# A nanobody against an ASCH domain-containing protein

The target was an ASCH domain-containing protein from Rhodobacterales.

Target sequence: MATLHLPLKGVYFDQIKSGEKVEEYRLATPFWVKRIEGREYDGIELAKGYPPKGDTSRRITRQWRGYRKTTITHPHFGPDPVEVYAIRVNP

Starting nanobody, numbered sequentially along the chain: QVQLQESGGGLVQPGGSLRLSCAASGSTFFILLMGWYRQAPGKQRELVAAIARDGDTLYADSVKGRFTISRDNAKNTVYLQMNSLKPEDTAVYYCTAEVFSELRLYWGQGTQVTVSS

Computed backbone of the complex, before any changes:
Amino acid sequence: MATLHLPLKGVYFDQIKSGEKVEEYRLATPFWVKRIEGREYDGIELAKGYPPKGDTSRRITRQWRGYRKTTITHPHFGPDPVEVYAIRVNP
Amino acid sequence: QVQLQESGGGLVQPGGSLRLSCAASGSTFFILLMGWYRQAPGKQRELVAAIARDGDTLYADSVKGRFTISRDNAKNTVYLQMNSLKPEDTAVYYCTAEVFSELRLYWGQGTQVTVSS
Repeated sequence: MATLHLPLKGVYFDQIKSGEKVEEYRLATPFWVKRIEGREYDGIELAKGYPPKGDTSRRITRQWRGYRKTTITHPHFGPDPVEVYAIRVNP
Repeated sequence: QVQLQESGGGLVQPGGSLRLSCAASGSTFFILLMGWYRQAPGKQRELVAAIARDGDTLYADSVKGRFTISRDNAKNTVYLQMNSLKPEDTAVYYCTAEVFSELRLYWGQGTQVTVSS
């Protein structure tokens, strides 16, 4: 098994680090379907942007606790719901 | 906001090759994923290939072994090398980008690829 790597905008990284944000979303595009649907990981590495190798201050690790597949309405896709993965990143 | 500009389309004979390019501009720092979709007349858009910033790729089964996607992160540019082209590859090819945390796809204007004798 492998580690799932999730780069984030700084504000969302900080919210996950604090425990405020418990799920991280990804679009259910074919790329994310391959990486998430039916997959198991040893853990999740979350990163504040794309930090240099060895920069531990902008990386945190979480236990892989799965995901839920759900739909949201998003202005850029019109009124129709779009599918997303909500990846569990905090208890 | 991200703007995408494709180039490299054209007319080519069966068995030939083309290389598509797509340059991203604007707020490109957070681009997670770039890729190519195509749409043939009367058909829905379909994924051709995608590449993440870390270099991980995905290809449609119909193009595996013939097409190669690559990415130059310094130029915010993605390339699609298309070899052994067939008439069924004829389509408008669209560059796409996914920006993390925005839950949307950005689309280019499209570039026509025509594979014909």

All structures and binding effects described here come from computation, not experiment.

## CDR3 and the charged contacts

We began with S101D, which left predicted binding about the same. In CDR3, Ser101 had rested against target Lys9 and Tyr12. Aspartate kept the Tyr12 contact and hydrogen-bonded to the Lys9 backbone, but sat near the target's negative Glu24, so gain and repulsion may have cancelled. We kept the starting design.

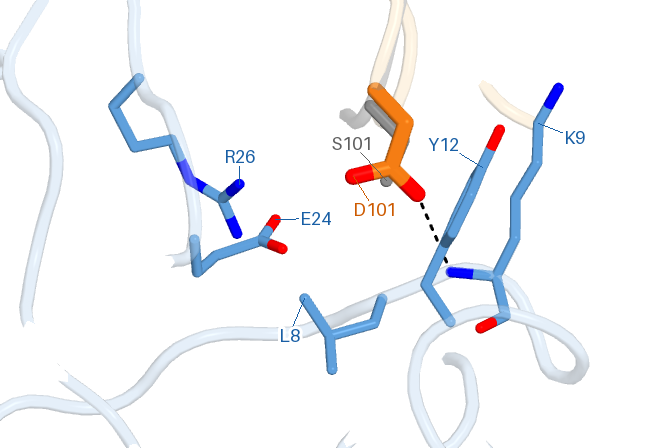
S101D near target Lys9, Tyr12 and Glu24, with the old side chain gray, the new one orange and target residues blue. The close-ups each come from a single predicted structure, whose polar contacts are dashed; the text goes by what most predictions agree on, which may be fewer bonds.

The mutant D56N+E102R+L105D was predicted to bind more weakly and was dropped. Binder Asp56 and Glu102 had formed salt bridges with target Arg35 and Lys9. Both disappeared, and Arg102 put positive charge beside that lysine. Aspartate at 105 also gave up most of leucine's contact with target Leu27. Any of these could have contributed.

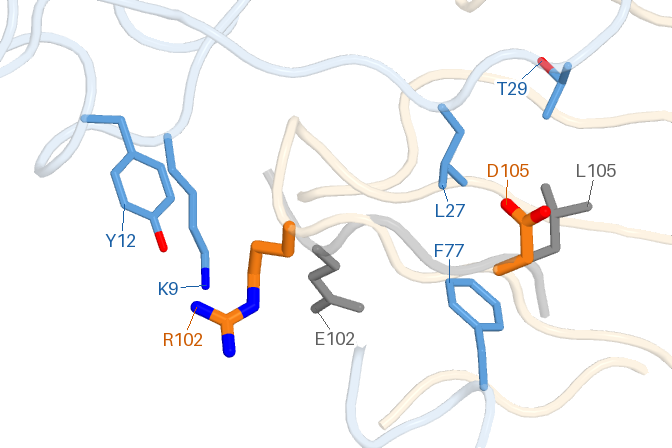
E102R and L105D with target Lys9, Leu27 and Thr29.

## CDR1 and the surface around target Tyr50

L32E was predicted to strengthen binding and became the best design so far. In CDR1, leucine had lain against target Pro7 and Trp32. Glutamate kept Pro7 and reached target Tyr50 with a hydrogen bond, while binder Phe29 and Phe30 also settled against that ring. Some CDR3 contacts were lost, but a longer, polar side chain apparently suited this spot.

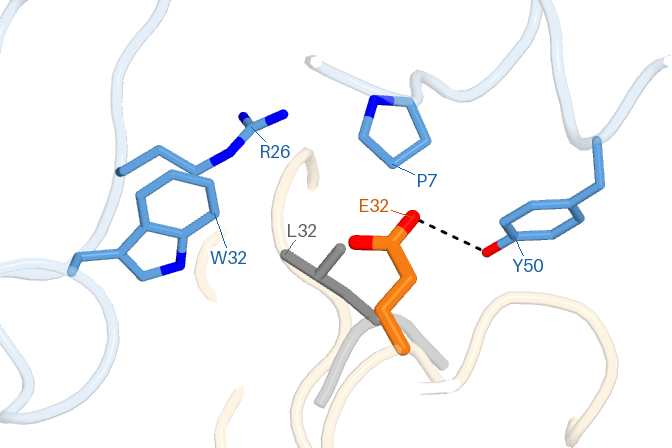
L32E with target Pro7, Arg26, Trp32 and Tyr50.

With E32V, predicted binding was weaker. Valine, short and unable to hydrogen-bond through its side chain, lost target Pro7 and only grazed Tyr50. That suggested reach and polarity mattered, and glutamate stayed.

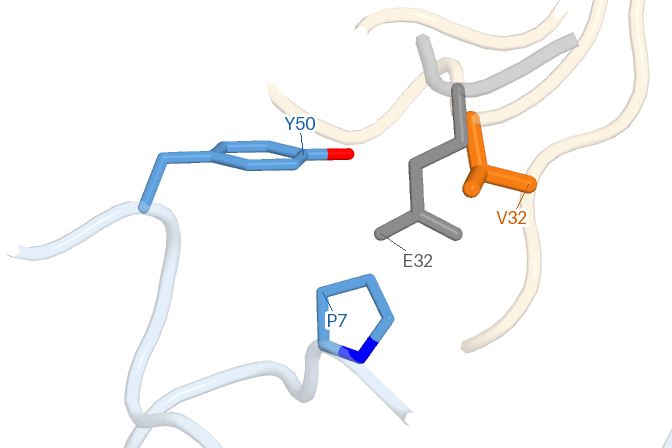
E32V with target Pro7 and Tyr50.

For L33Y+R53L+F100L, the predicted effect was negative. Binder Tyr33 added a hydrogen bond to target Thr29, and Leu53 still touched target Tyr50. Leu100, however, met target Pro7 and Arg26 without phenylalanine's contacts to Phe31 and Trp32. Lost aromatic packing was a plausible cause, though not an isolated one. None was kept.

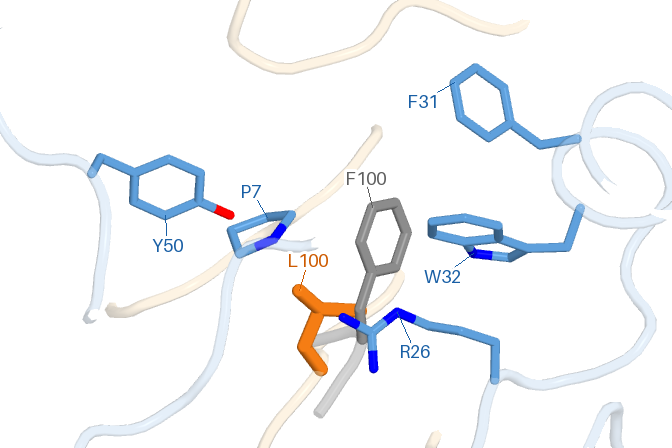
F100L with target Pro7, Arg26, Phe31 and Trp32.

## Where CDR1 and CDR3 meet the target

E32F+E98I+S101T was predicted to bind much more weakly and was discarded. It could not be placed reliably on the target, so no new contacts could be read. Previously, binder Glu32 had hydrogen-bonded to target Tyr50 and Ser101 to the target's Lys9 backbone, while Glu98 had made only faint contact.

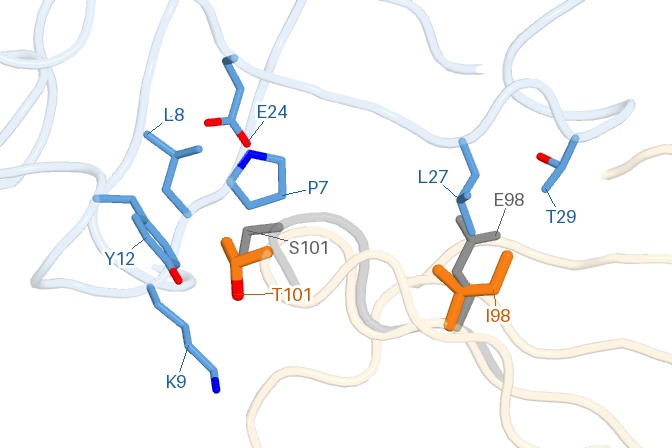
S101T and E98I with target Lys9, Tyr12, Leu27 and Thr29.

Predicted binding was far weaker for E98T+S101T+L103F, which we also set aside. Binder Thr98 found no stable partner, and Thr101 kept target Tyr12 but lost the bond to Lys9. Phe103 exchanged leucine's contacts with target Arg26 and Leu27 for Ile72, keeping Tyr25. CDR1 also lost packing against target Tyr50, so the disturbance seemed to spread beyond CDR3.

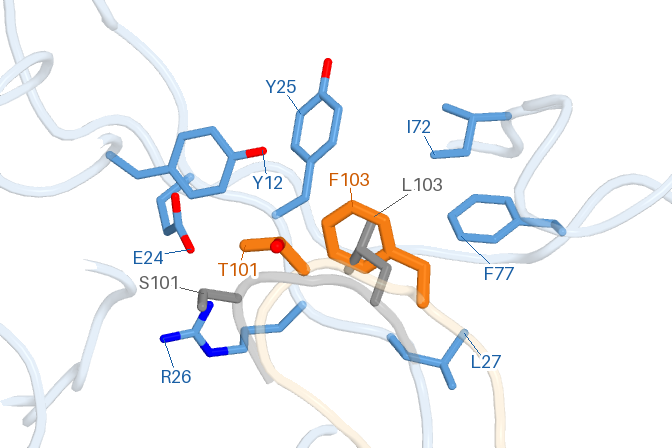
L103F and S101T with target Tyr12, Tyr25, Leu27 and Ile72.

## Individual side chains in CDR2 and CDR3

R104I made little difference to predicted binding and was not adopted. Isoleucine still lay against target His76 but lacked arginine's hydrogen bond to it. That bond was perhaps dispensable, or offset by a new one from the backbone of binder Glu102 to target His74.

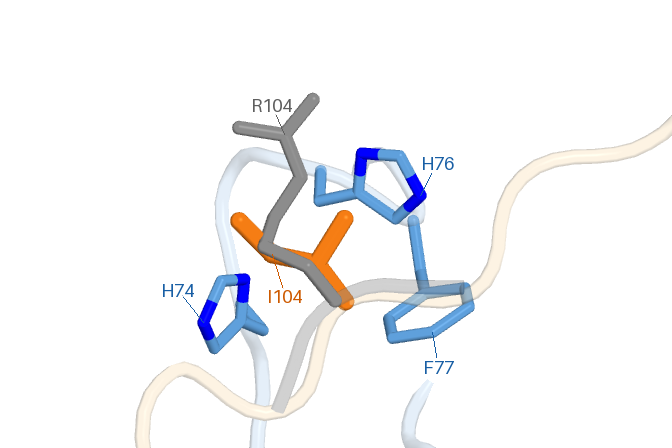
R104I with target His74, His76 and Phe77.

The predicted effect of D56S was neutral, so aspartate remained. In CDR2, its salt bridge to target Arg35 became a hydrogen bond from serine, suggesting that a small polar partner could do without the charge.

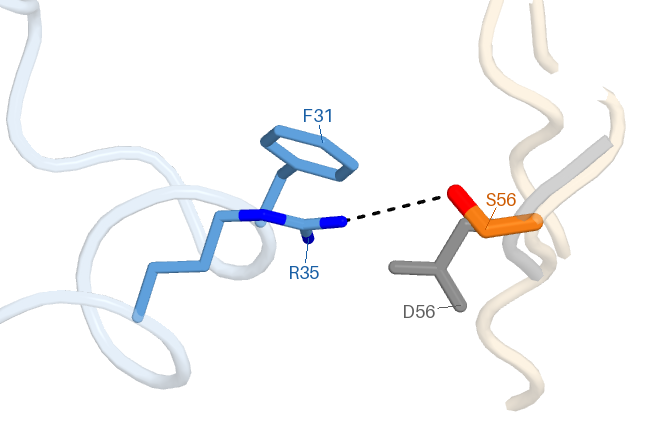
D56S with target Phe31 and Arg35.

The R53Y mutant was predicted to bind more tightly and became the best design so far. Both side chains lay against target Tyr50, but an aromatic ring may have matched it better than flexible arginine. Binder Asp54 joined that contact and Glu98 hydrogen-bonded to target Thr29, although Glu32 lost its hydrogen bond to Tyr50.

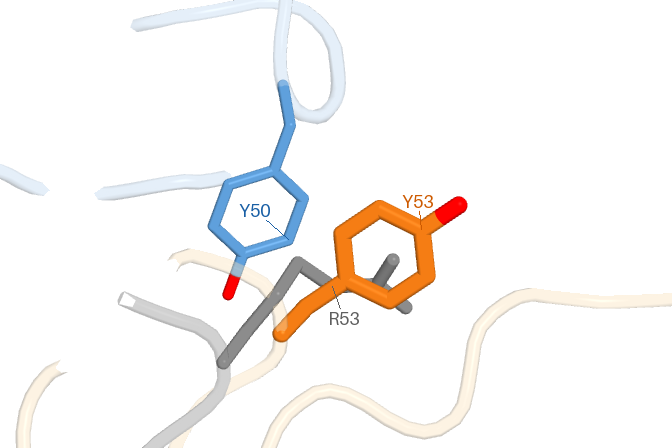
R53Y with target Tyr50.

S101Y was predicted to weaken binding, and serine stayed. In this design, serine had touched target Tyr12 and hydrogen-bonded to Glu24. Tyrosine kept Tyr12 and bonded to target Lys9 instead, but binder Glu102 lost its salt bridge to that lysine. The bulky ring probably unsettled its neighbours.

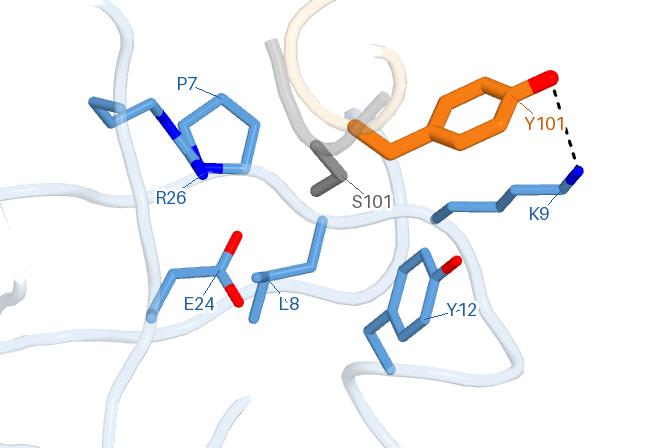
S101Y with target Lys9, Tyr12 and Glu24.

## Across the three loops

For E32F+E98Y+F100L, the predicted effect was strongly negative, and it was dropped. No dependable bound arrangement emerged. The mutations replaced binder Glu32 beside target Tyr50, Glu98 at Thr29, and the Phe100 ring against Pro7, Arg26, Phe31 and Trp32. Both mutants carrying Phe32 had lacked a reliable pose, but both also changed position 98.

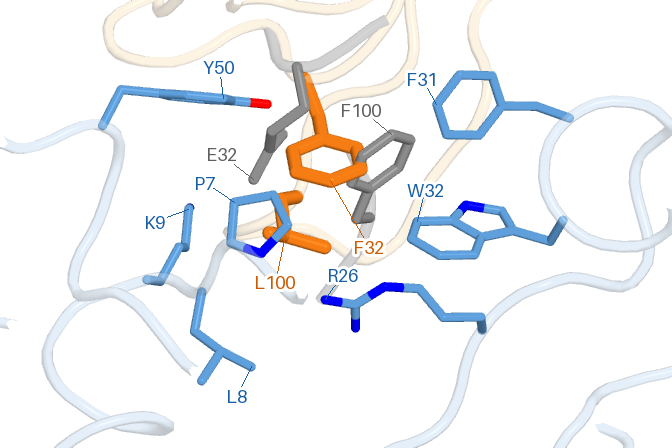
F100L and E32F, laid onto the earlier design's pose, with target Pro7, Arg26, Trp32 and Tyr50.

Predicted binding was stronger with L33I+A52G+S101D, which became the best design so far. Binder Ile33 added target Trp32 to leucine's Phe31 contact, while Gly52 largely let go of Phe31. Asp101 hydrogen-bonded to the target's Lys9 backbone and formed a salt bridge with Arg26, despite nearby Glu24. S101D alone had been neutral in the starting design, so the gain may have depended on its new context or on the other mutations.

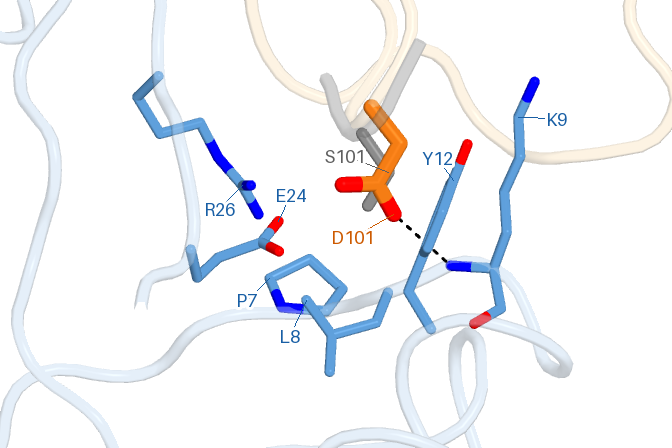
S101D with target Lys9, Tyr12, Glu24 and Arg26.

F29S+F30G+L103E was predicted to bind more tightly still, and we carried it forward. CDR1 gave up two rings that had leaned on target Tyr50, while the backbone of binder Ile31 took over a hydrogen bond to it. Glu103 kept leucine's contacts with target Tyr25 and Val84, traded Arg26 and Phe77 for Ile72 and His74, and hydrogen-bonded to the histidine. Glutamate can pack with its stem and bond with its tip, which may have helped, though its share was not isolated.

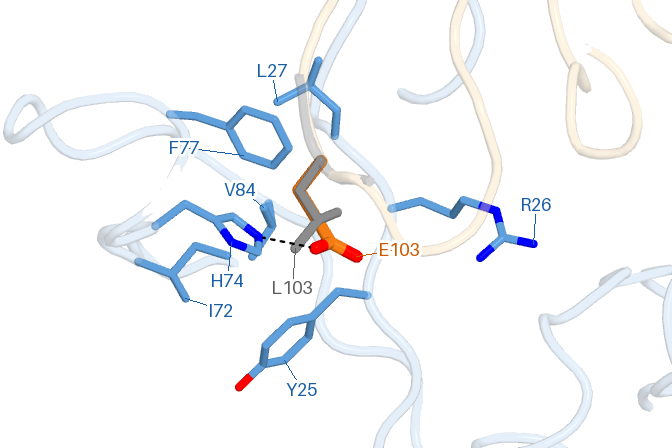
L103E with target Tyr25, Ile72, His74 and Val84.

E32R+F100Y+D101N was predicted to weaken binding greatly and was discarded. Binder Glu32 had by now formed a salt bridge with target Arg26, and arginine turned that attraction into likely repulsion. Tyr100 lost phenylalanine's contacts with target Pro7 and Tyr50. Asn101 kept the bond to the target's Lys9 backbone and added one to Glu24, making it a less obvious suspect than the charge reversal.

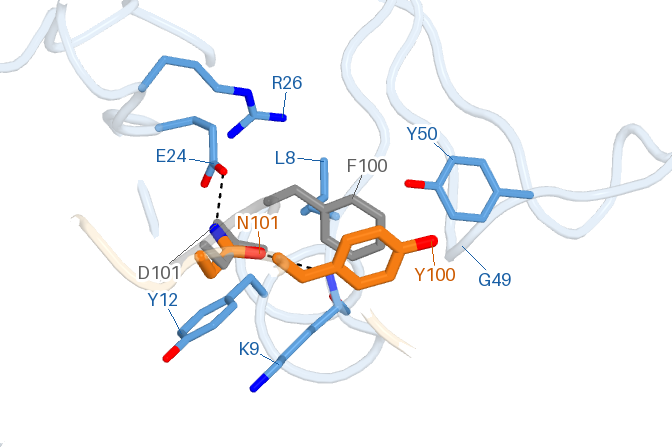
F100Y and D101N with target Leu8, Lys9, Glu24 and Tyr50.

With Y53L+L58R+E98D, predicted binding fell sharply, and we kept none of it. The complex was too uncertain to explain why. Beforehand, binder Tyr53 had rested on target Tyr50, Leu58 had covered Pro30, and Glu98 had hydrogen-bonded to Thr29 and Trp32, which a shorter aspartate might struggle to reach.

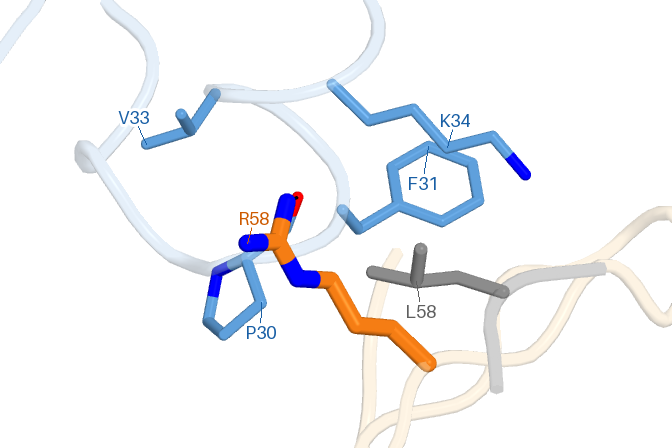
L58R with target Pro30, Phe31 and Lys34.

## The CDR2 backbone and CDR3 side chains

T57V left predicted binding essentially unchanged and was not retained. This CDR2 position hydrogen-bonded to target Lys34 through its own backbone, which valine did equally well.

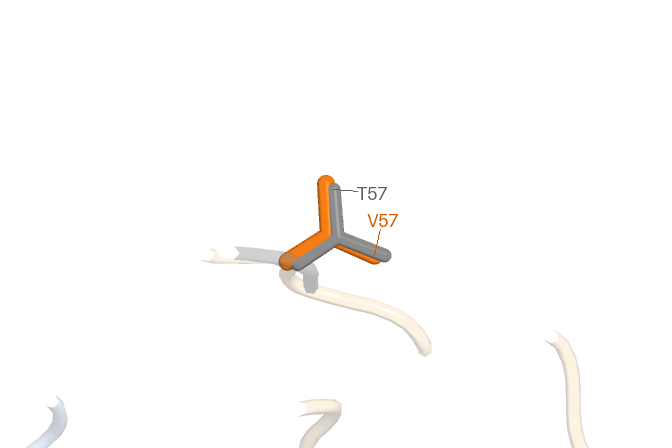
T57V, with no target residue close enough to be drawn.

Predicted binding was about the same with R104N, so arginine stayed. Both side chains touched target Phe77. Together with the earlier isoleucine, this suggested a tolerant position.

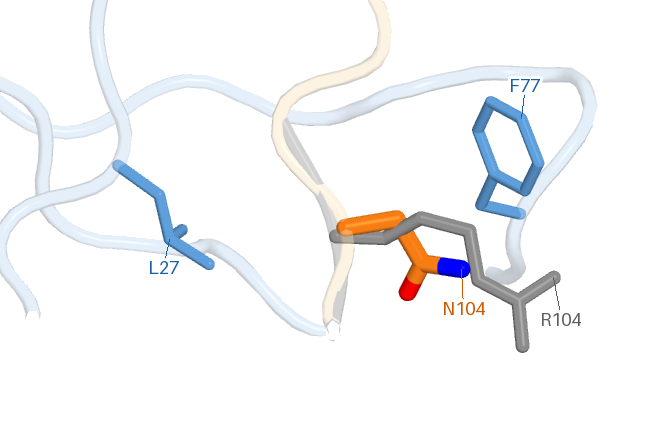
R104N with target Leu27 and Phe77.

D101R was predicted to bind far more weakly and was rejected. Arginine kept target Tyr12 but lost aspartate's hydrogen bond to the Lys9 backbone, and binder Glu102 lost its salt bridge. Although target Glu24 offered an opposite charge, a long cation probably fitted poorly near target Lys9 and Arg26.

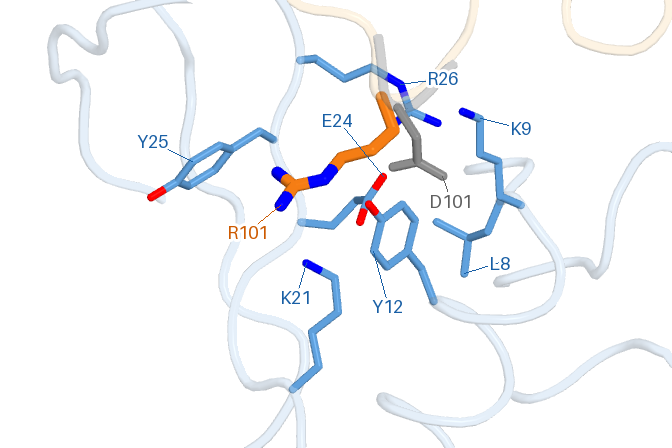
D101R with target Lys9, Tyr12, Glu24 and Arg26.

## The whole interface

The best design overall carried F29S+F30G+L32E+L33I+A52G+R53Y+S101D+L103E. It was predicted to bind much more tightly than the starting nanobody, with a confidently modelled interface.

Final sequence: QVQLQESGGGLVQPGGSLRLSCAASGSTSGIEIMGWYRQAPGKQRELVAAIGYDGDTLYADSVKGRFTISRDNAKNTVYLQMNSLKPEDTAVYYCTAEVFDEERLYWGQGTQVTVSS

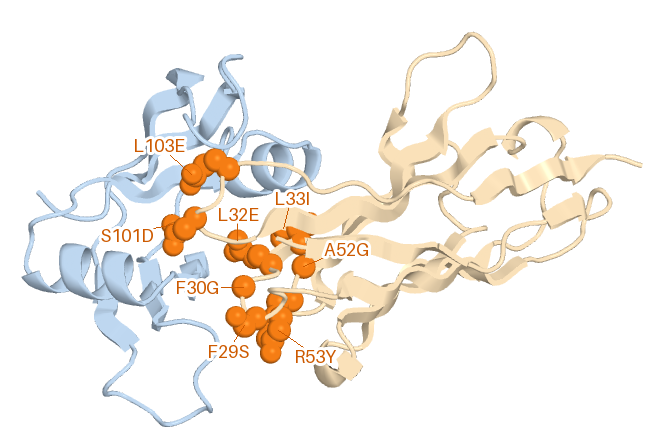
The final complex, with the target pale blue, the binder pale orange and side chains that differ from the start as orange spheres.

The predictions favored acidic side chains facing the target's positive ones: binder Glu32 at Arg26, Glu102 at Lys9, and Asp54 and Asp56 at Arg35, although serine also served at 56. Binder position 101 suited serine or aspartate, and the favored design had Glu98 bonding to target Thr29 and Trp32 and Glu103 to His74.

For packing, the predictions favored binder Tyr53 against target Tyr50. They also retained binder Phe100 across target Pro7 to Lys9, and aliphatic side chains at 33, 58 and 105 against target Phe31, Pro30 and Leu27. Binder positions 57 and 104 tolerated change, and the rings at 29 and 30 appeared dispensable.

The clearest things to avoid were valine at binder position 32 and bulky tyrosine or arginine at 101. Arginine at 32 or 102, and any replacement of Glu98 or Phe100, also accompanied weaker predicted binding, but only alongside other mutations, so those warnings were less certain.